Today's target is a Lrp/AsnC family transcriptional regulator from Nitrososphaerota, possibly one domain of it, and the binder is a 75-residue miniprotein.

Target sequence: MSMVNAYVLICCDLAASEKVVEELEKIDGVQEVSPVSGVYDIIVQISASTEDELKSIYMEIRKMKKVLTTITLIVSKTL

Starting binder, our first reference: GEVTIHSDDYTFRISAPENEPPTLSIYKKGEDTPLATVTLDKKVLKDDDVISLRFEDGNLIIEVGGYRKTVPLNQ

Every structure here was modelled, and every verdict on binding is a prediction drawn from the modelled interface, not a laboratory measurement.

## Candidate 1: P22→K/I51→V/L53→Y/E56→D

The first candidate carried four mutations, P22→K/I51→V/L53→Y/E56→D, and was computed to be strongly unfavorable, so the reference stayed as it was. In the reference, the binder's P22, in a loop, touched the target's V39 and Y40. I51 and L53 sat on binder strand 5, which pairs backbone to backbone with a target strand. I51 rested on I71 and L73, and L53 on V75. E56 only came near T78. The model found no trustworthy placement for the new version, so its contacts can't be read. Tyrosine brought bulk and a polar hydroxyl to a spot where leucine had met valine, which may have hurt, but four changes arrived together and none can be singled out.

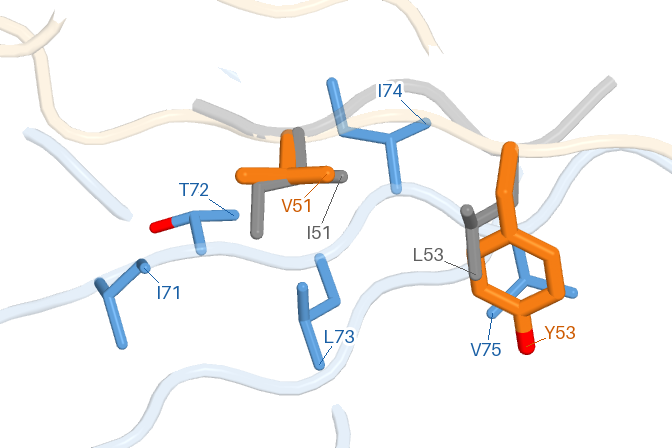
I51→V and L53→Y beside target residues I71, T72, L73, I74 and V75, with the old side chains in gray, the new ones in orange and the target in blue. Throughout, dashed lines are the polar contacts of just the one model drawn; the discussion ignores those that don't recur across predictions.

## Candidate 2: L53→K

This was a single mutation at one of those same positions, L53→K, and it was expected to be a far weaker binder. The reference was kept. L53 lies on binder strand 5, where its backbone bonded with the target's I74 and S76 while its side chain covered V75. With lysine there, the model again gave no reliable pose. The likely reason is simple: a positively charged chain is a poor partner for a greasy valine. Because nothing else changed, the predicted loss belongs to this substitution alone.

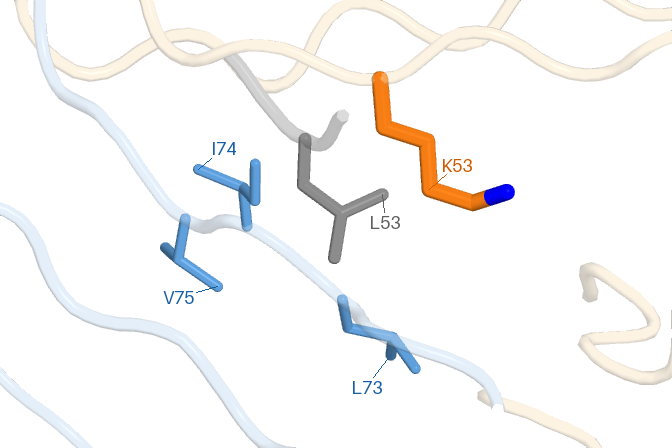
L53→K laid onto the earlier design's pose, near target residues L73, I74 and V75.

## Candidate 3: F55→Q

Next came F55→Q, two residues further along the same strand, and it was predicted to bind about as well as the reference, which therefore stayed. F55 had lain against the target's V75 and K77, with backbone bonds to S76 and T78. Glutamine gave up the V75 and K77 contacts, kept a backbone bond to T78 and touched L79 instead. Elsewhere, the binder's L53 picked up L73 and its L60 picked up L79, while D47 lost T69 and D48 lost a hydrogen bond to T70. These new contacts may have offset the lost aromatic surface. On this evidence, position 55 tolerated a polar side chain that position 53 did not.

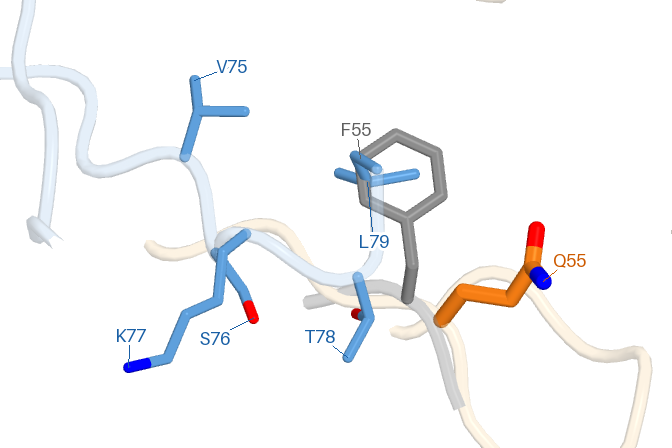
F55→Q with target residues V75, S76, K77, T78 and L79.

## Candidate 4: H6→Y

Here the mutation was H6→Y, on binder strand 1, and the prediction was essentially unchanged. The reference stayed. H6 had only brushed the target's Y7, and the tyrosine that replaced it made no lasting contact with the target at all. A side chain that contributes little can probably be exchanged at little cost, even for a larger aromatic one.

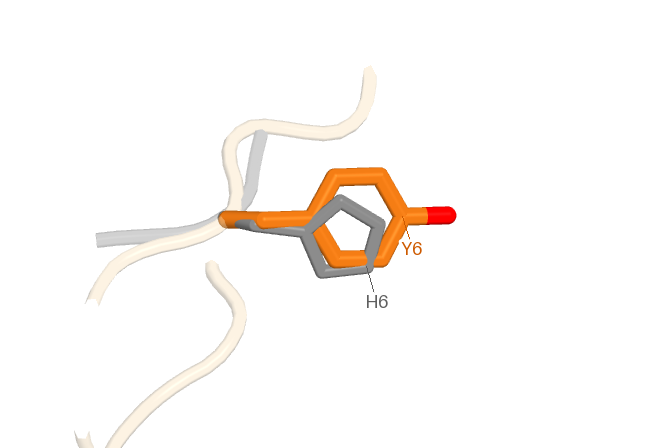
H6→Y, with the old binder laid onto the new pose; no target residue is close enough to be drawn.

## Candidate 5: G1→A/L24→P/S52→A/F55→Y

This candidate combined G1→A/L24→P/S52→A/F55→Y, and it heavily underperformed the reference in silico. Nothing was carried forward. G1 and S52 had made only marginal approaches, to the target's S37 and I74. L24, on binder strand 3, had packed against L73, and F55 had its contacts with V75 and K77. No dependable pose came back, so there was no new interface to compare. Proline is the natural suspect, since it fits poorly inside a strand and also removed leucine's greasy contact. That remains a suspicion, because the set was never split, and F55→Y can't be judged from it.

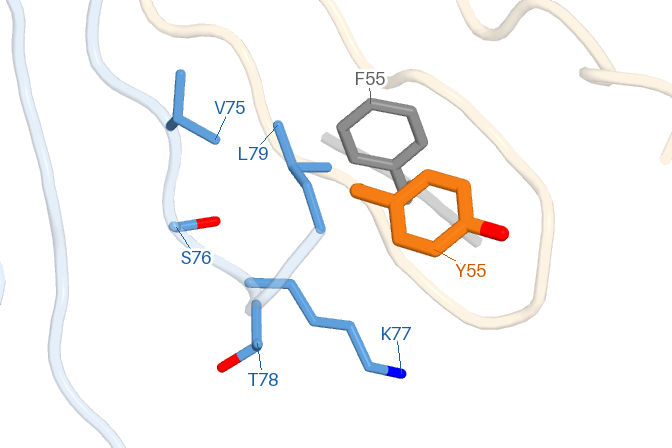
F55→Y with target residues V75, S76, K77, T78 and L79.

## Candidate 6: D48→Q/I51→Q/L53→F

Three mutations came together, D48→Q/I51→Q/L53→F, and the result was predicted to impair binding severely. The reference held. D48, in the loop just before strand 5, had been busy: it contacted the target's R62 and formed several hydrogen bonds with T70. I51 had covered I71 and L73, and L53 had covered V75. The model could not place this version with confidence. Glutamine at 51 set a polar group against two greasy target residues, a plausible source of trouble, though the other two changes may have shared in it.

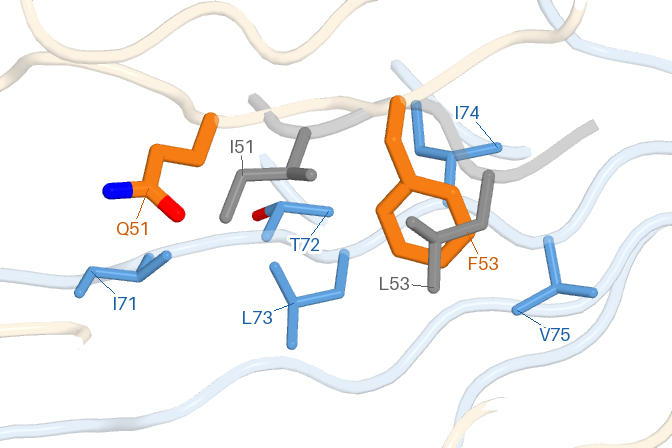
L53→F and I51→Q with target residues I71, T72, L73, I74 and V75.

## Candidate 7: P17→W/D48→S/I51→L/R54→L

The next set was P17→W/D48→S/I51→L/R54→L, and it was computed to be neither better nor worse than the reference, which was kept. W17, in a loop, skimmed the target's S37, G38 and V39 without settling. S48 lost every steady contact D48 had made with R62 and T70. L51 kept the backbone bonds to T72 and I74 and still covered L73, but no longer reached I71. L54 gained contact with S76 and K77. Meanwhile the binder's D49 formed a salt bridge with R62, which may have made up for some of what D48 gave away. Two other contacts vanished, D47 with T69 and V50 with T72.

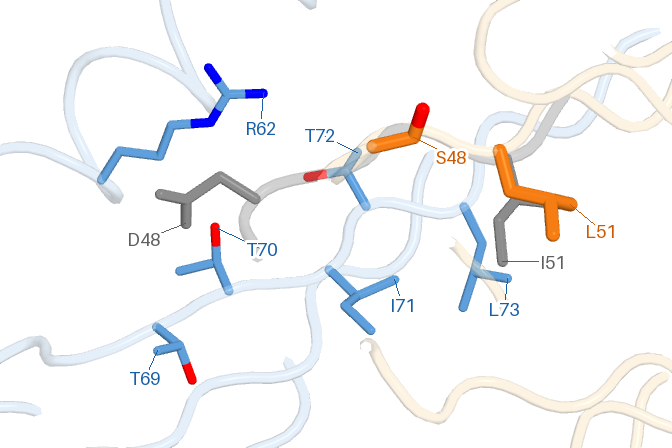
I51→L and D48→S with target residues R62, T69, T70, I71, T72 and L73.

## Candidate 8: D49→V

A single mutation followed, D49→V, and it outperformed the reference in silico. It became the new reference, so V49 was carried forward. In the loop leading into strand 5, D49 had offered only a backbone pairing with the target's T72. Valine kept that pairing and added contact with I71, a greasy side chain meeting another, which probably helped. There were shifts elsewhere too: the binder's D9 formed a salt bridge with K77, F12 reached L73, and L53 moved from V75 to L73. D47 lost T69, and D48 lost its backbone pairing with T70.

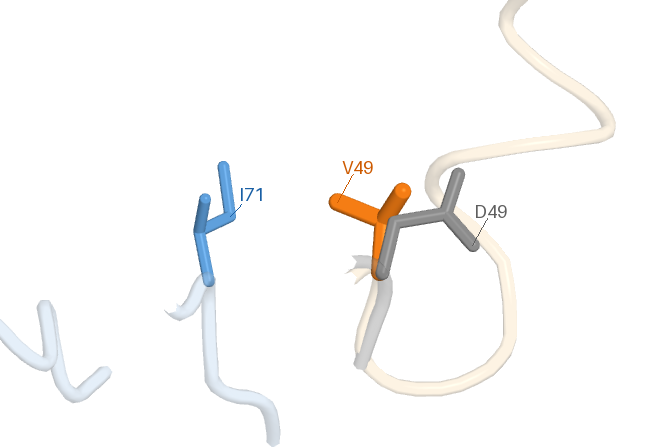
D49→V beside target residue I71.

## Candidate 9: E2→Q/L24→Q/D47→R/S52→E

Built on V49, this candidate added E2→Q/L24→Q/D47→R/S52→E and was expected to be a much weaker binder. The reference stayed. None of the four positions had a strong contact to lose: E2 hovered near the target's S37 and V39, L24 near L73, S52 near I74, and D47 had nothing steady. The new pose was too uncertain to interpret. Polar Q24 and charged E52 both faced greasy target residues, which may have counted against them, but the individual effects can't be separated.

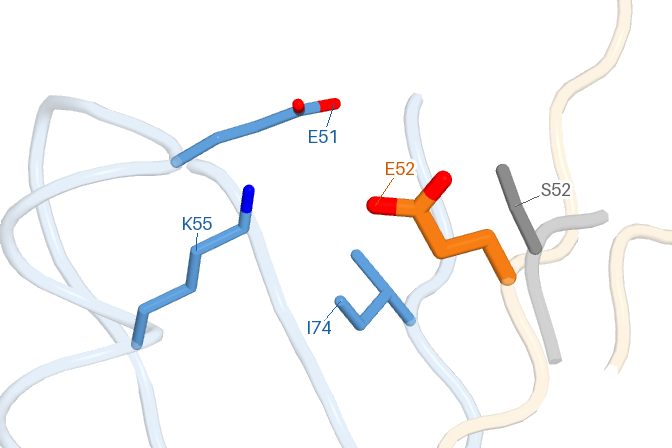
S52→E with target residues E51, K55 and I74.

## Candidate 10: V3→L/V49→D/I51→L/S52→V

This one carried V3→L/V49→D/I51→L/S52→V, putting aspartate back at 49, and it was computed to be highly unfavorable. The reference kept its valine. D49 still paired with the target's T72 but lost I71. L3 exchanged L9, Y40 and I43 for V36 alone. L51 kept all of I51's contacts, and V52 gained a firm one with I74. Further off, F12 lost L73, and F55 lost both V75 and K77. Less greasy contact overall is a reasonable explanation, with the blame left shared among the four.

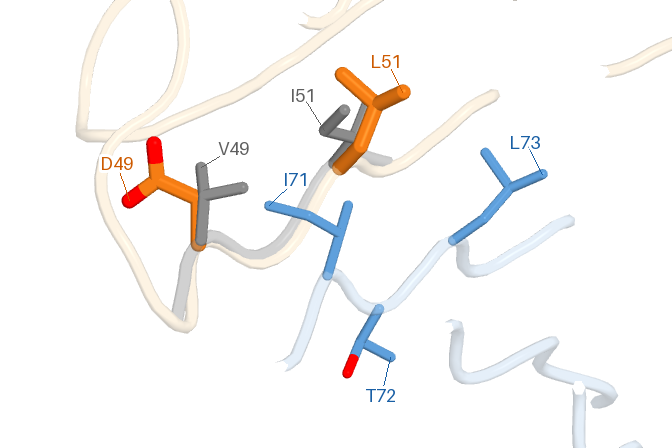
I51→L and V49→D with target residues I71, T72 and L73.

## Candidate 11: E2→Q/S7→A/R54→A/E56→F

Four mutations again, E2→Q/S7→A/R54→A/E56→F, and binding was predicted to be far weaker. No change was adopted. All four original side chains had been at the margins: E2 by the target's S37 and V39, S7 by Y7, R54 by S76, and E56 by T78. Their replacements did no better, and F56 had no steady contact at all. Other losses came along: D9's salt bridge with K77, F55's backbone bond with T78, and I5's contact with L9, though I5 gained I43. These modest changes don't fully explain so large a predicted drop.

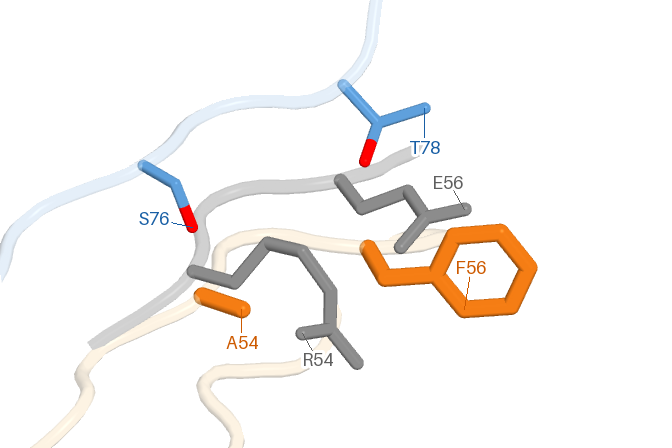
R54→A and E56→F with target residues S76 and T78.

## Candidate 12: S7→E/F12→Y/P22→K/V49→N

The set S7→E/F12→Y/P22→K/V49→N was predicted to improve binding, and all four mutations entered the new reference. E7, in a loop, hydrogen-bonded to the target's Y7, touched V75 and formed a salt bridge with K77, where serine had merely been nearby. Y12 kept F12's contacts with L73 and V75. K22 came close to Y40 and I71. N49 held on to I71 and the T72 pairing, and its side chain added a hydrogen bond to the backbone of T70. The backbones of D47 and D48 now bonded to R62, while I5 lost L9 and D9 lost K77. Negative glutamate opposite positive lysine is an attractive explanation, but the gain belongs to the group.

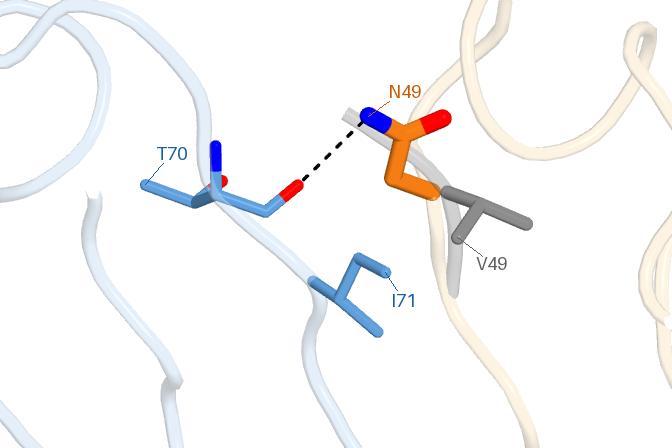
V49→N with target residues T70 and I71.

## Candidate 13: S15→A

The single mutation S15→A, on binder strand 2, was computed to leave binding about where it was. The reference kept its serine. Neither side chain had a steady contact with the target. The one recorded difference was elsewhere, where the binder's D8 lost a salt bridge with K77. Position 15 looked like a bystander, which would account for the flat result.

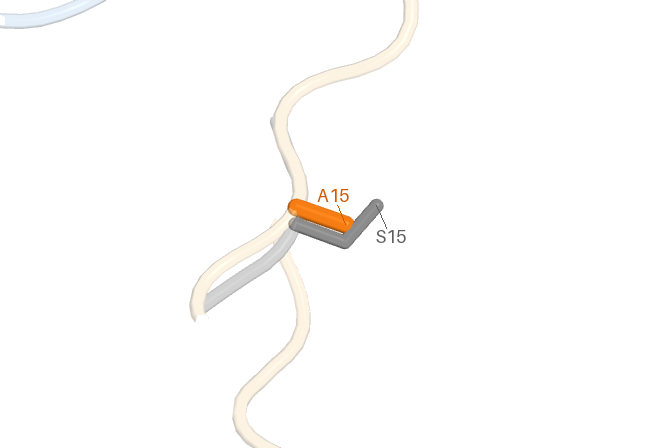
S15→A, with no target residue close enough to be drawn.

## Candidate 14: N49→D

Aspartate returned to position 49, this time alone, as N49→D, and the prediction was again level with the reference. N49 stayed. D49 kept contact with the target's I71 and the backbone pairing with T72, but lost the side-chain bond to T70's backbone. D47 and D48 also lost their backbone bonds to R62, while I51 gained I71. Asparagine and aspartate are nearly the same size, and the shared contacts may have mattered more than the lost bonds.

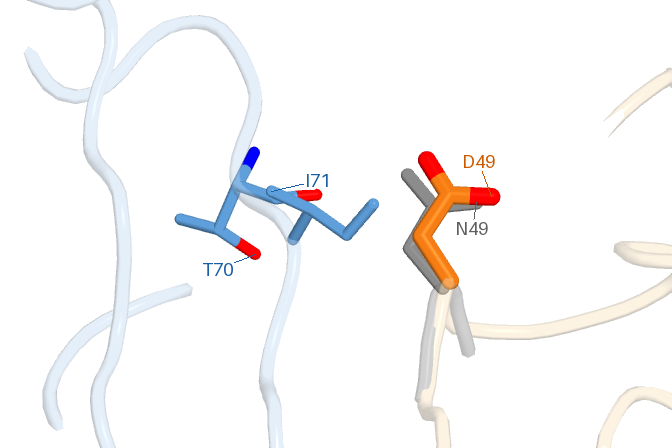
N49→D with target residues T70 and I71.

## Candidate 15: G1→S/I26→V/S52→V

With G1→S/I26→V/S52→V, the candidate was expected to be a stronger binder than the reference. It took over that role, carrying all three mutations. S1, at the start of strand 1, touched the target's G38, and its side chain hydrogen-bonded to the backbone of V39; glycine has no side chain to do that. V52 settled on I74, which serine had only approached. V26 had no steady contact, just like I26 before it. V3 lost Y40, and D8 lost its salt bridge with K77. The new contacts at 1 and 52 plausibly helped, but their shares are unknown.

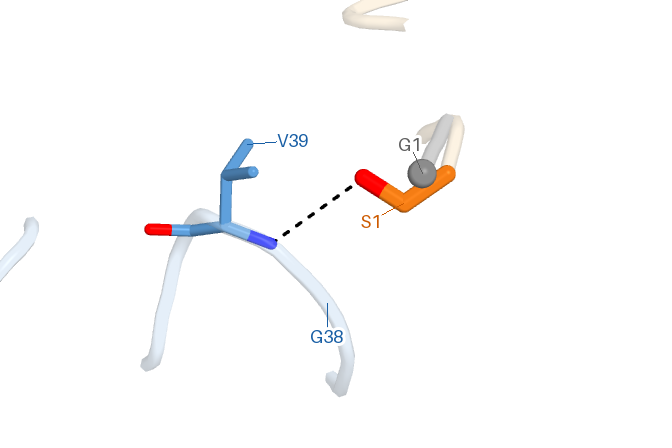
G1→S with target residues G38 and V39.

## Candidate 16: E7→S/Y12→F/V52→T

Three positions changed here, E7→S/Y12→F/V52→T, and the candidate was predicted to be a weaker binder, by a clear margin though not a drastic one. The reference stayed. S7 lost both the hydrogen bond to the target's Y7 and the salt bridge with K77. F12 still covered L73 and V75, T52 still covered I74, and V3 gained I43. Since the other two positions kept their contacts, the missing charge pair at 7 is the likeliest cause, though not an isolated one.

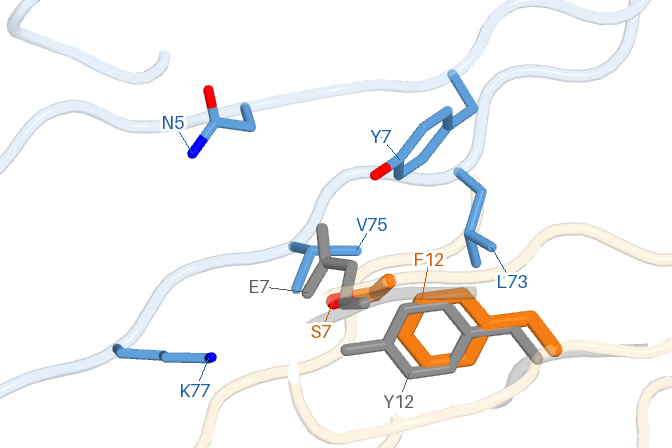
Y12→F and E7→S with target residues N5, Y7, L73, V75 and K77.

## Candidate 17: I5→W/E7→I/L24→I/R54→K

This candidate carried I5→W/E7→I/L24→I/R54→K and fell far behind the reference in silico. None of it was kept. W5 gained the target's L9 and L73 and held I43, but lost Y7. I7 still touched Y7, without the hydrogen bond or the salt bridge to K77. I24 covered L73 just as leucine had. K54 kept a positive charge yet lost R54's salt bridge with the target's E51. S1 lost its bond to V39, and Y12 lost V75, while V3 gained V36. Two broken charge pairs may explain part of the drop, but tryptophan's bulk can't be excluded.

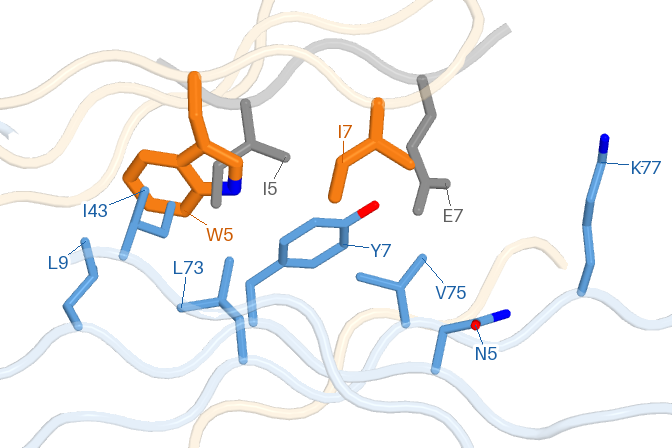
I5→W and E7→I with target residues N5, Y7, L9, I43, L73, V75 and K77.

## Candidate 18: T70→I

Finally came T70→I, on binder strand 7, not to be confused with the target's own T70. It was predicted to make no real difference, and the reference kept threonine. Neither side chain held a steady contact with the target, so a quiet result is what one would expect.

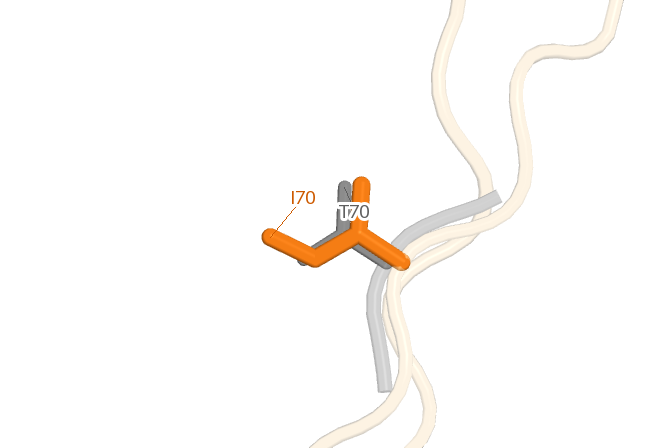
T70→I on the binder, with no target residue close enough to be drawn.

## The final design

The overall best was candidate 15, computed to be a far stronger binder than the starting design. It differed by G1→S, S7→E, F12→Y, P22→K, I26→V, D49→N and S52→V.

Final binder sequence: SEVTIHEDDYTYRISAPENEPKTLSVYKKGEDTPLATVTLDKKVLKDDNVIVLRFEDGNLIIEVGGYRKTVPLNQ

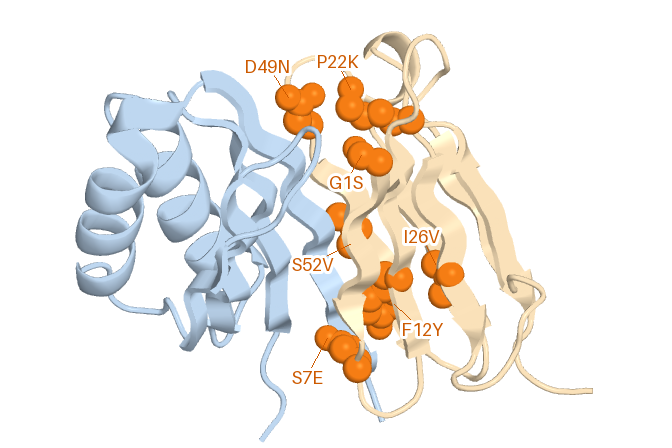
The whole final complex, target in pale blue and binder in pale orange, with the side chains that differ from the start as orange spheres.

## What this target wants from a binder

The predictions favor a binder strand, residues 49 to 55, that pairs with the target's strand from T70 to T78 and sets greasy side chains on it. Position 53 wants leucine; lysine there was strongly disfavored on its own. Position 51 suits isoleucine, and leucine kept most of its contacts. Valine at 52 adds contact with I74. Position 55 is more forgiving, since glutamine held level.

At 49, valine outperformed aspartate early on, yet asparagine and aspartate later came out even, so the best choice depends on the surroundings. On the neighboring strands, I5, Y12 and L24 supply greasy or aromatic cover, and phenylalanine at 12 made the same contacts as tyrosine.

Around that core, charges should match: glutamate at 7 facing K77, and arginine at 54 facing E51. Sets that removed either pair from the later reference were predicted to be weaker, though never in isolation. A serine at 1 can reach V39.

What to avoid, then, is a charged side chain against the greasy strand and, more tentatively, proline at 24 or polar groups at 24 and 51. Positions 6, 15 and 70 mattered little in these predictions, so they are poor places to look for gains at the interface.